# A nanobody against an archaeal helix-turn-helix regulator

The target is a helix-turn-helix transcriptional regulator from Archaea, possibly one domain of it: MRTVRETQPLDNALMIIGKKFDLQIIDSINKNGDKARFNQIKKDIPSINPRILSMRLKELERNKVIEKHLILGTPVKTEYSLTKKATPLIDIIDKLKNWGKMIG

The starting nanobody, numbered sequentially rather than by an antibody scheme: EVQLVESGGGLVQPGGSLRLSCAASGGSISYDVIGWFRQAPGKEREFVAAILVSRGQTAYADSVKGRFTISADNSKNTAYLQMNSLKPEDTAVYYCAKIENGKPTDWGQGTLVTVSS

Co-folded model of the target and the binder:
Amino acid sequence: MRTVRETQPLDNALMIIGKKFDLQIIDSINKNGDKARFNQIKKDIPSINPRILSMRLKELERNKVIEKHLILGTPVKTEYSLTKKATPLIDIIDKLKNWGKMIG
Amino acid sequence: EVQLVESGGGLVQPGGSLRLSCAASGGSISYDVIGWFRQAPGKEREFVAAILVSRGQTAYADSVKGRFTISADNSKNTAYLQMNSLKPEDTAVYYCAKIENGKPTDWGQGTLVTVSS
Repeated sequence: MRTVRETQPLDNALMIIGKKFDLQIIDSINKNGDKARFNQIKKDIPSINPRILSMRLKELERNKVIEKHLILGTPVKTEYSLTKKATPLIDIIDKLKNWGKMIG
Repeated sequence: EVQLVESGGGLVQPGGSLRLSCAASGGSISYDVIGWFRQAPGKEREFVAAILVSRGQTAYADSVKGRFTISADNSKNTAYLQMNSLKPEDTAVYYCAKIENGKPTDWGQGTLVTVSS
């Protein structure tokens, strides 16, 4: 069933990045030079459960916030990068960090 | 967790072709890396090919490049290995696995391919 209705921009954003750890994952990929492996992201977010990290990465990929890339090697590996859709989130995250410093 | 089941193995003459299937259940493989591996008698399991299902990006062992093609069909939650120009050296039990963080997991039980005159 498909419905057509007007959506609110904040609701749209929260549907994509509103889950726990989403912004931290994006931040981690960015600070790892836009080429991050699973264990690098896990290291940056020690509180995240690996199973949860895997689920969030899949959902972020499904929503086209990040991309997974196959890297040839022994063994074969994967890396994550941000999409063009996600690039503006870098500045938004920086502003959130600044606000967090002010209230902390 | 996904469960993977291989099928399509059999006896084939040198130069022949086979298509192997890796059917997944218990979860979607749409955002996974699925790999094919093989184990010849008395040898260790070796990498054959992998596909990143979401992007269609593939990787192949040098020994099979140009002869084998890995693919996936999201609507059937299945990955495939098309094996052409088969050689006796390709005789092995073929396994599929999900590759997570560089490590194969969720192994299937295997399907035997025998290439013999």

The structures here are all modeled, so read every effect on binding as a prediction, not a measurement.

## Across the three binding loops

What happens if the binder takes L52F and Q57D in CDR2, with G102S in CDR3? The combination is expected to hurt badly, and the starting design remains the incumbent. Binder L52 originally lies against target K68, H69 and L70, while binder Q57 hydrogen-bonds to the L70 backbone. The variant cannot be placed reliably. A bulkier ring or a shorter side chain could disturb this strand, but we cannot single out a culprit.

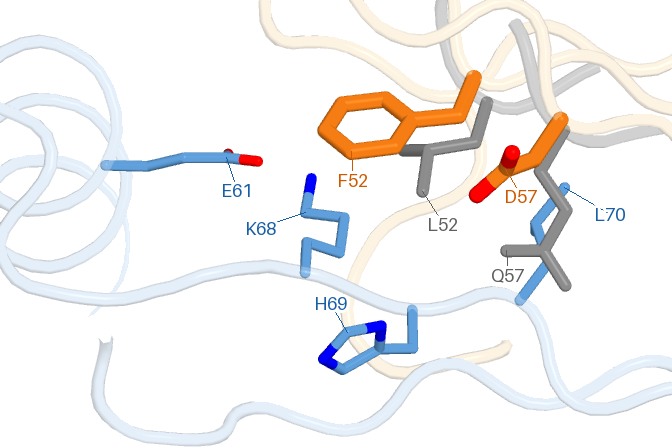
L52F and Q57D near target E61, K68, H69 and L70, with old side chains gray, new ones orange and target residues blue. The close-ups each come from a single predicted structure, whose polar contacts are dashed; a bond that most other predictions lack is treated as absent in the text.

How about R55I in CDR2 with E100Y in CDR3? By the model, this binder is far less likely to bind. Its R55 had a salt bridge to target E67 and a hydrogen bond to the target's K68 backbone, neither of which an isoleucine side chain can make. Binder E100 only grazed target S54. With no dependable pose, what tyrosine does there is unknown.

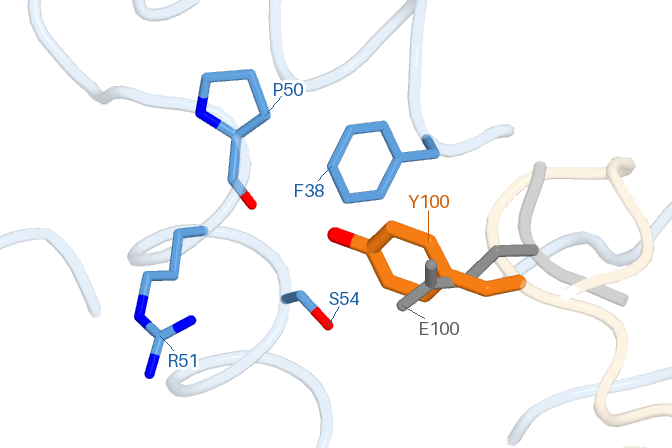
E100Y near target F38, P50, R51 and S54.

And V33I in CDR1, paired with R55G? The pair is expected to reduce affinity. Binder I33 reaches beyond target L70 to K68 and T78, but G55 gives up the arginine's bonds, and binder L52 loses touch with target H69. Those losses may outweigh the added packing.

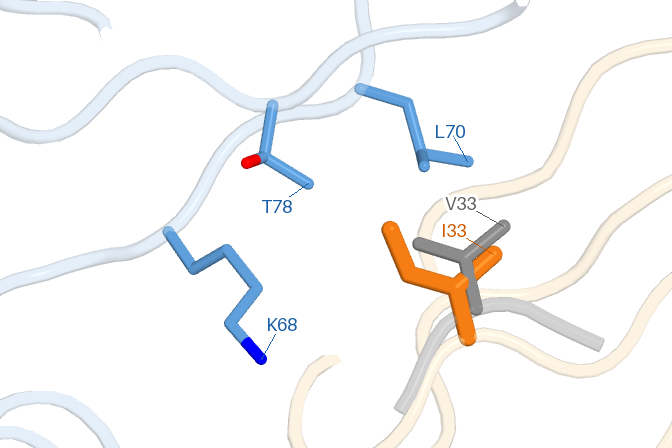
V33I with target K68, L70 and T78.

What do D32E in CDR1 and N101G in CDR3 do together? They are expected to help, and this design becomes the incumbent. The longer binder E32 keeps the salt bridge to target K58 and now also lies against that lysine, as does binder Y31. Glycine at 101 largely withdraws from target F38, and binder E100 gains a hydrogen bond to target S54. Either substitution could be responsible.

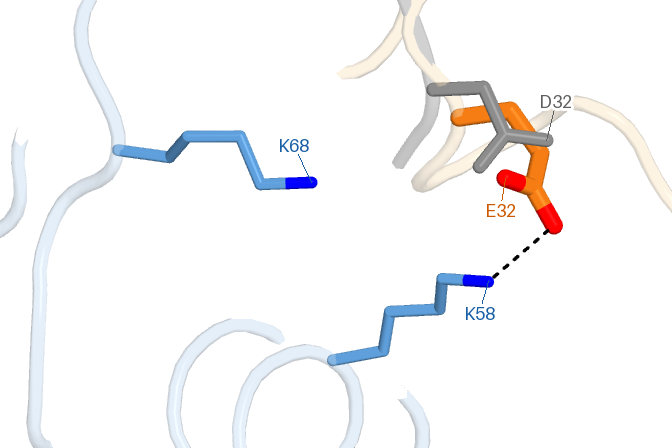
D32E with target K58 and K68.

## CDR2 and the strand at target K68 to L70

Suppose the binder now takes R55K and Q57Y: where does that leave it? Much less likely to bind, by the model. Binder R55 is only loosely engaged in this incumbent, and lysine finds no lasting partner. Binder Q57 rested against target H69 and L70 and bonded to the L70 backbone, whereas tyrosine merely brushes L70. That missing hydrogen bond is a plausible cause.

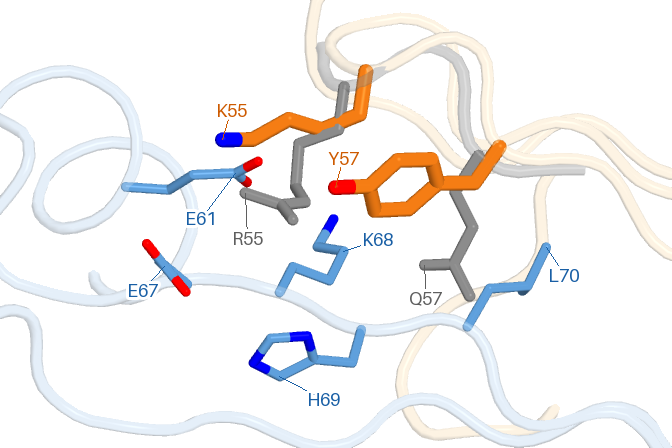
Q57Y and R55K near target E61, E67, K68, H69 and L70.

What about L52W alone? It is expected to reduce affinity sharply. The binder's leucine sat against target K68 and L70, and with tryptophan no trustworthy arrangement emerges. The indole is probably too large for the space between loop and strand, which would also fit the round containing L52F.

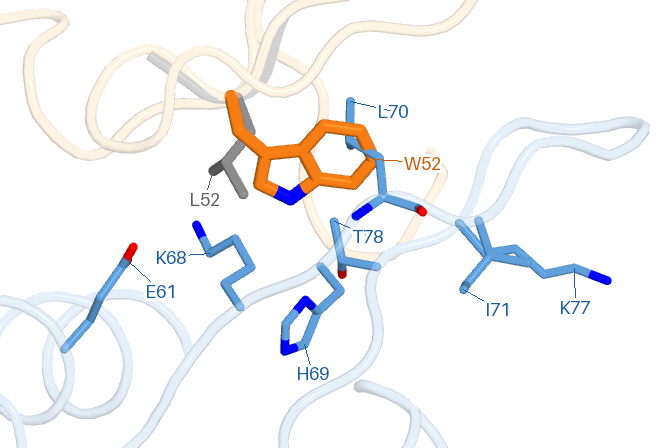
L52W, laid onto the earlier design's pose, near target E61, K68, H69, L70, K77 and T78.

## CDR3 and CDR2 side chains

How does the binder fare with E100S and G102F, both in CDR3? This round is expected to hurt. Binder E100 had a hydrogen bond to target S54 and a salt bridge to target K58, and the short, neutral serine keeps neither. Binder G102 skimmed target P75 and V76, while phenylalanine meets target F38 instead. The aromatic contact apparently fails to compensate.

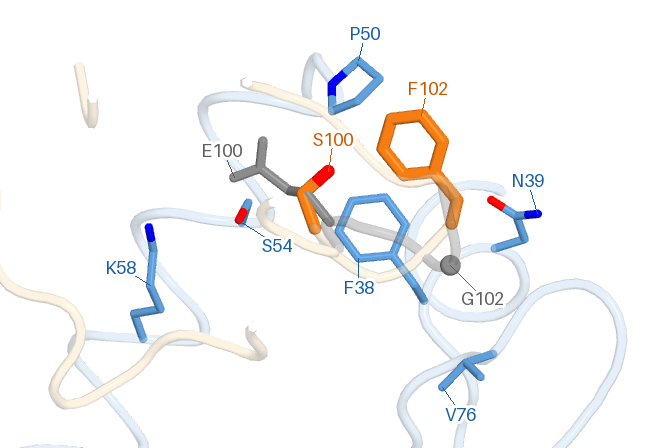
G102F and E100S near target F38, N39, S54, K58 and V76.

Is the answer different for R55K with E100Q? The model again makes the variant less likely to bind. This time binder K55 forms hydrogen bonds to target H69 and the K68 backbone. Binder Q100 still touches target S54 but loses the hydrogen bond and the bridge to target K58. Since position 55 gains bonds, suspicion falls on the lost charge at 100, though neither change is isolated.

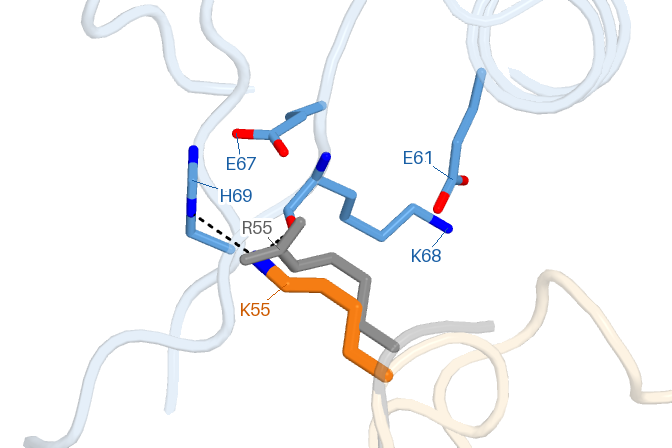
R55K with target E61, E67, K68 and H69.

What does Q57E do by itself? Expected affinity is about unchanged, so it is not kept. Binder E57 retains the bond to the target's L70 backbone and adds one to target H69, but loses side-chain packing with L70. Binder R55 also settles against that histidine. Glutamate has glutamine's reach, and the trade looks even.

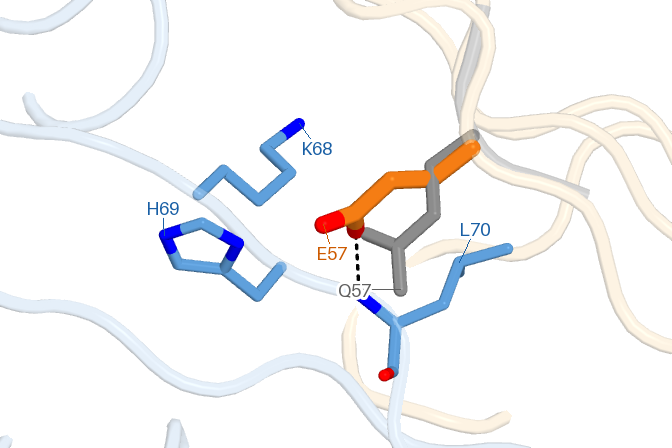
Q57E with target K68, H69 and L70.

And G102E by itself? It is expected to enhance affinity, and joins the incumbent. Where the binder's glycine made only glancing contact, glutamate lies against target P75 and K77, an acid beside a lysine. Next door, binder G101 gains a backbone-to-backbone hydrogen bond with target T78. The substitution seems to help both directly and by seating the loop against this strand.

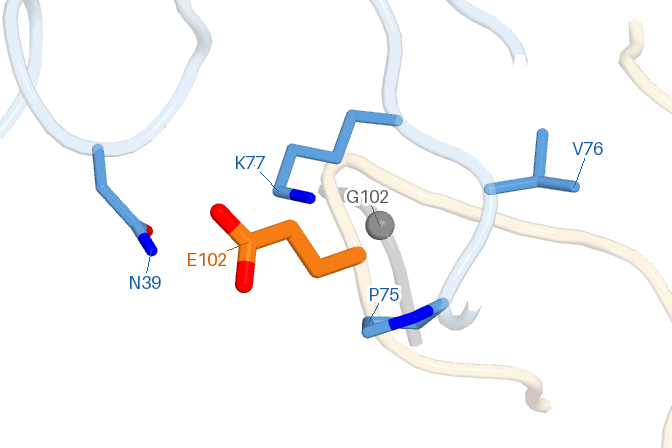
G102E with target N39, P75, V76 and K77.

## Contacts around target F38, K58 and E61

What follows from L52E in CDR2 with G101V in CDR3? A large drop in affinity is expected. Binder E52 still lies against the target strand, but brings a negative charge close to target E61. Binder V101 meets target F38, and the backbone bond to T78 disappears. Binder Y31 and E32 lose their packing with target K58, and binder R55 its bridge to target E67. Repulsion and a displaced loop may both contribute.

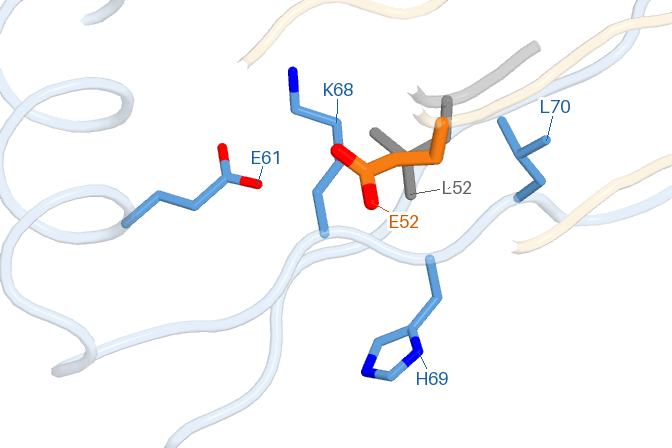
L52E with target E61, K68, H69 and L70.

What if the only substitution is G101K? That is expected to hurt. Like valine, the binder's lysine touches target F38 at the expense of the T78 backbone bond, and binder Y31 and E32 again lose packing with target K58. A side chain here may hold the loop off the strand, with effects that reach CDR1.

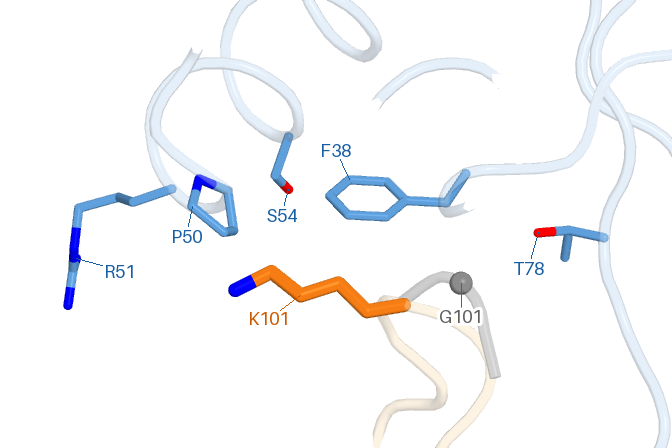
G101K near target F38, P50, R51, S54 and T78.

Now to CDR1: what does Y31S do? By the model, it leaves the binder less likely to bind. Binder Y31 spread across target K58, E61 and R62, whereas serine keeps only the backbone hydrogen bond to target K68. Binder E32 also loses packing with K58, and binder R55 its bridge to target E67. The broad ring probably matters because it covers the long side chains on this helix.

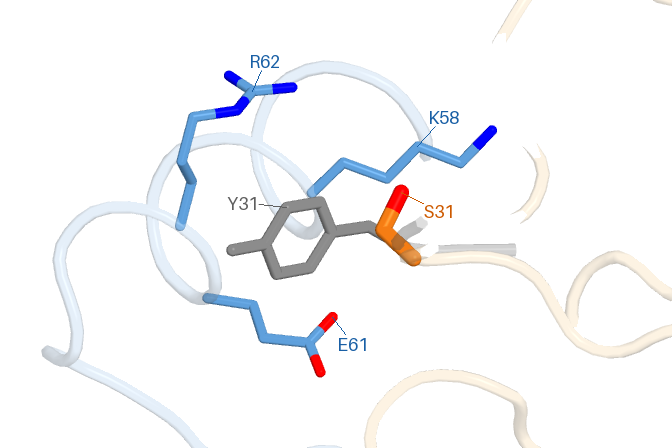
Y31S with target K58, E61 and R62.

## The surface around target L70 and L72

How do T58I and A59I, at the end of the binder's CDR2, compare with the incumbent? They are expected to make little difference and are not retained. Binder I59 extends alanine's contact with target L72 to L70 and I71, while binder I58 loses threonine's faint touch on L70. Meanwhile, binder L52 parts from target H69, and binder R55 loses its bridge to target E67. Gains and losses may cancel.

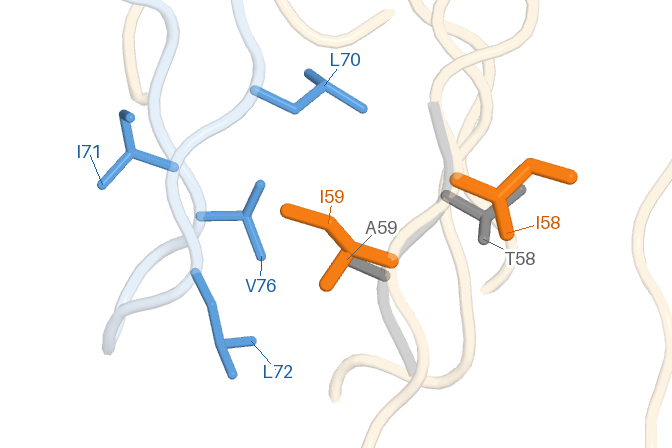
A59I and T58I near target L70, I71, L72 and V76.

What of L52A, R55N and Q57E together in CDR2? The model makes this design more likely to bind, and it takes over as incumbent. Binder A52 rests on target L70 rather than K68 and H69. Binder N55 gives up the bridge to target E67 but keeps the K68 backbone bond. Binder E57 bonds to target H69 and the L70 backbone. Smaller side chains may let the loop settle more comfortably. Q57E alone was neutral earlier, but the credit here cannot be divided.

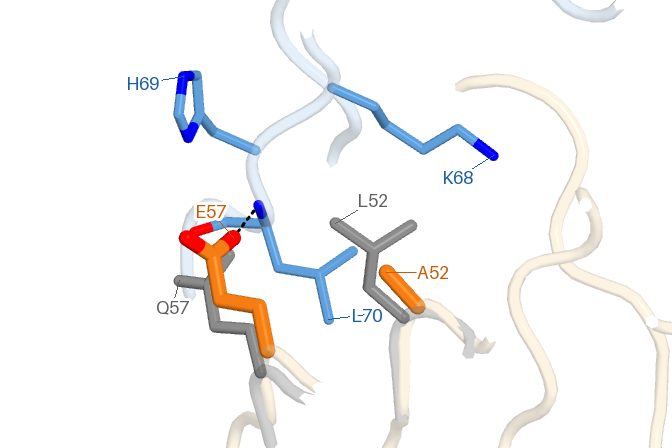
Q57E and L52A with target K68, H69 and L70.

Where do A52G and G101S take that design? They are expected to reduce its affinity. Binder G52 lacks the methyl group that met target L70. Binder S101 touches target F38 and forfeits the T78 backbone bond, while binder E102 leaves target P75. Binder E100 regains bonds to target S54 and K58, apparently without making up the loss.

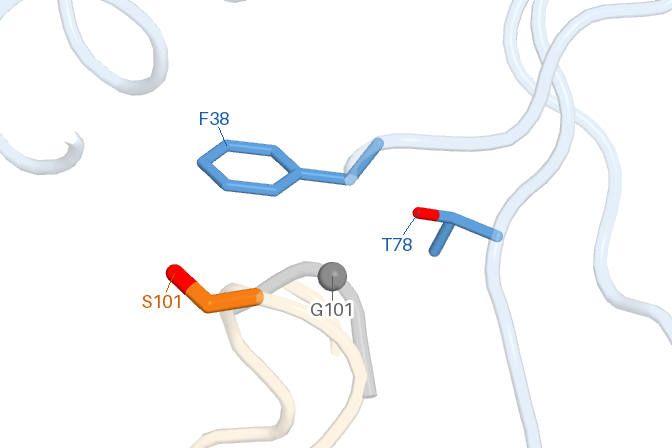
G101S with target F38 and T78.

And A59G, at the end of CDR2? It is expected neither to help nor to hurt, so the incumbent stays. Alanine and glycine at this binder position both just skim target L70 and L72, leaving little to lose.

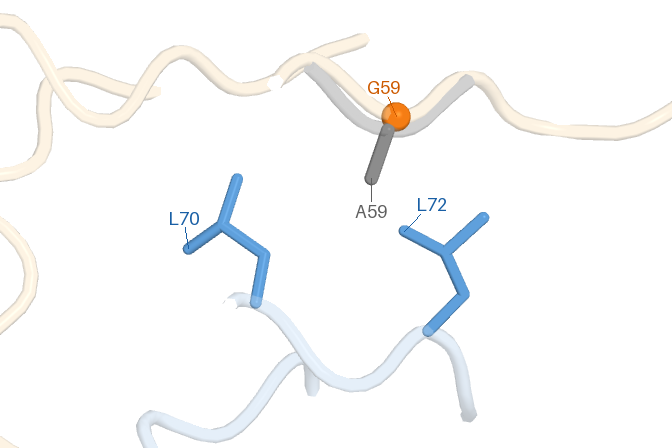
A59G with target L70 and L72.

## What this target wants

The best design carries D32E, L52A, R55N, Q57E, N101G and G102E. By the model, it is far more likely to bind than the starting nanobody, and its interface is predicted with confidence.

Its sequence is: EVQLVESGGGLVQPGGSLRLSCAASGGSISYEVIGWFRQAPGKEREFVAAIAVSNGETAYADSVKGRFTISADNSKNTAYLQMNSLKPEDTAVYYCAKIEGEKPTDWGQGTLVTVSS

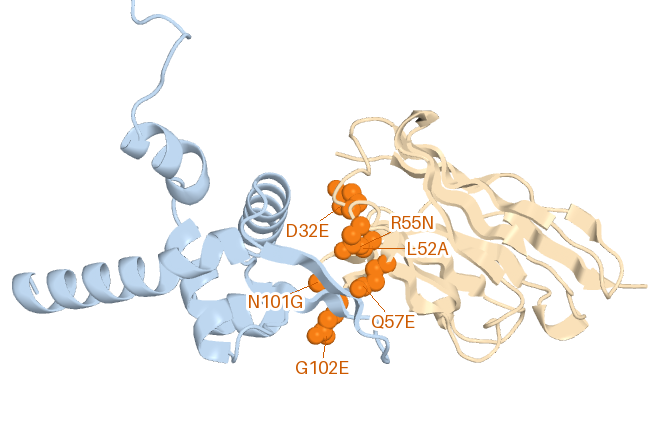
The whole final complex, with the target pale blue, the binder pale orange and side chains that differ from the start as orange spheres.

On the target's K58 to R62 helix, the predictions favor a broad aromatic at binder 31 and an acid at 32 to pair with target K58. Binder S54 adds a hydrogen bond to target E61. Binder K98 remains near the like-charged K58 and goes untested.

Along the target's K68 to L70 strand, they favor a modest aliphatic residue at binder 52, and polar side chains at 55 and 57 that reach the target backbone, here asparagine and glutamate. Binder V33 and framework F47 supply hydrophobic contact with target L70, L72 and V76, while binder 59 appears tolerant.

In CDR3, they favor glycine at 101, bonded to the backbone of target T78, and glutamate at 102, which lies against target P75 and K77 and hydrogen-bonds to target N39. Glutamate at 100 seems worth keeping, although its contacts vary and it is never replaced alone.

The predictions argue against tryptophan at binder 52, serine at 31 and lysine at 101. With less certainty, because they come in combinations, they also disfavor phenylalanine, glutamate or glycine at 52, aspartate or tyrosine at 57, and other side chains at 101 that exchange the T78 backbone bond for contact with target F38.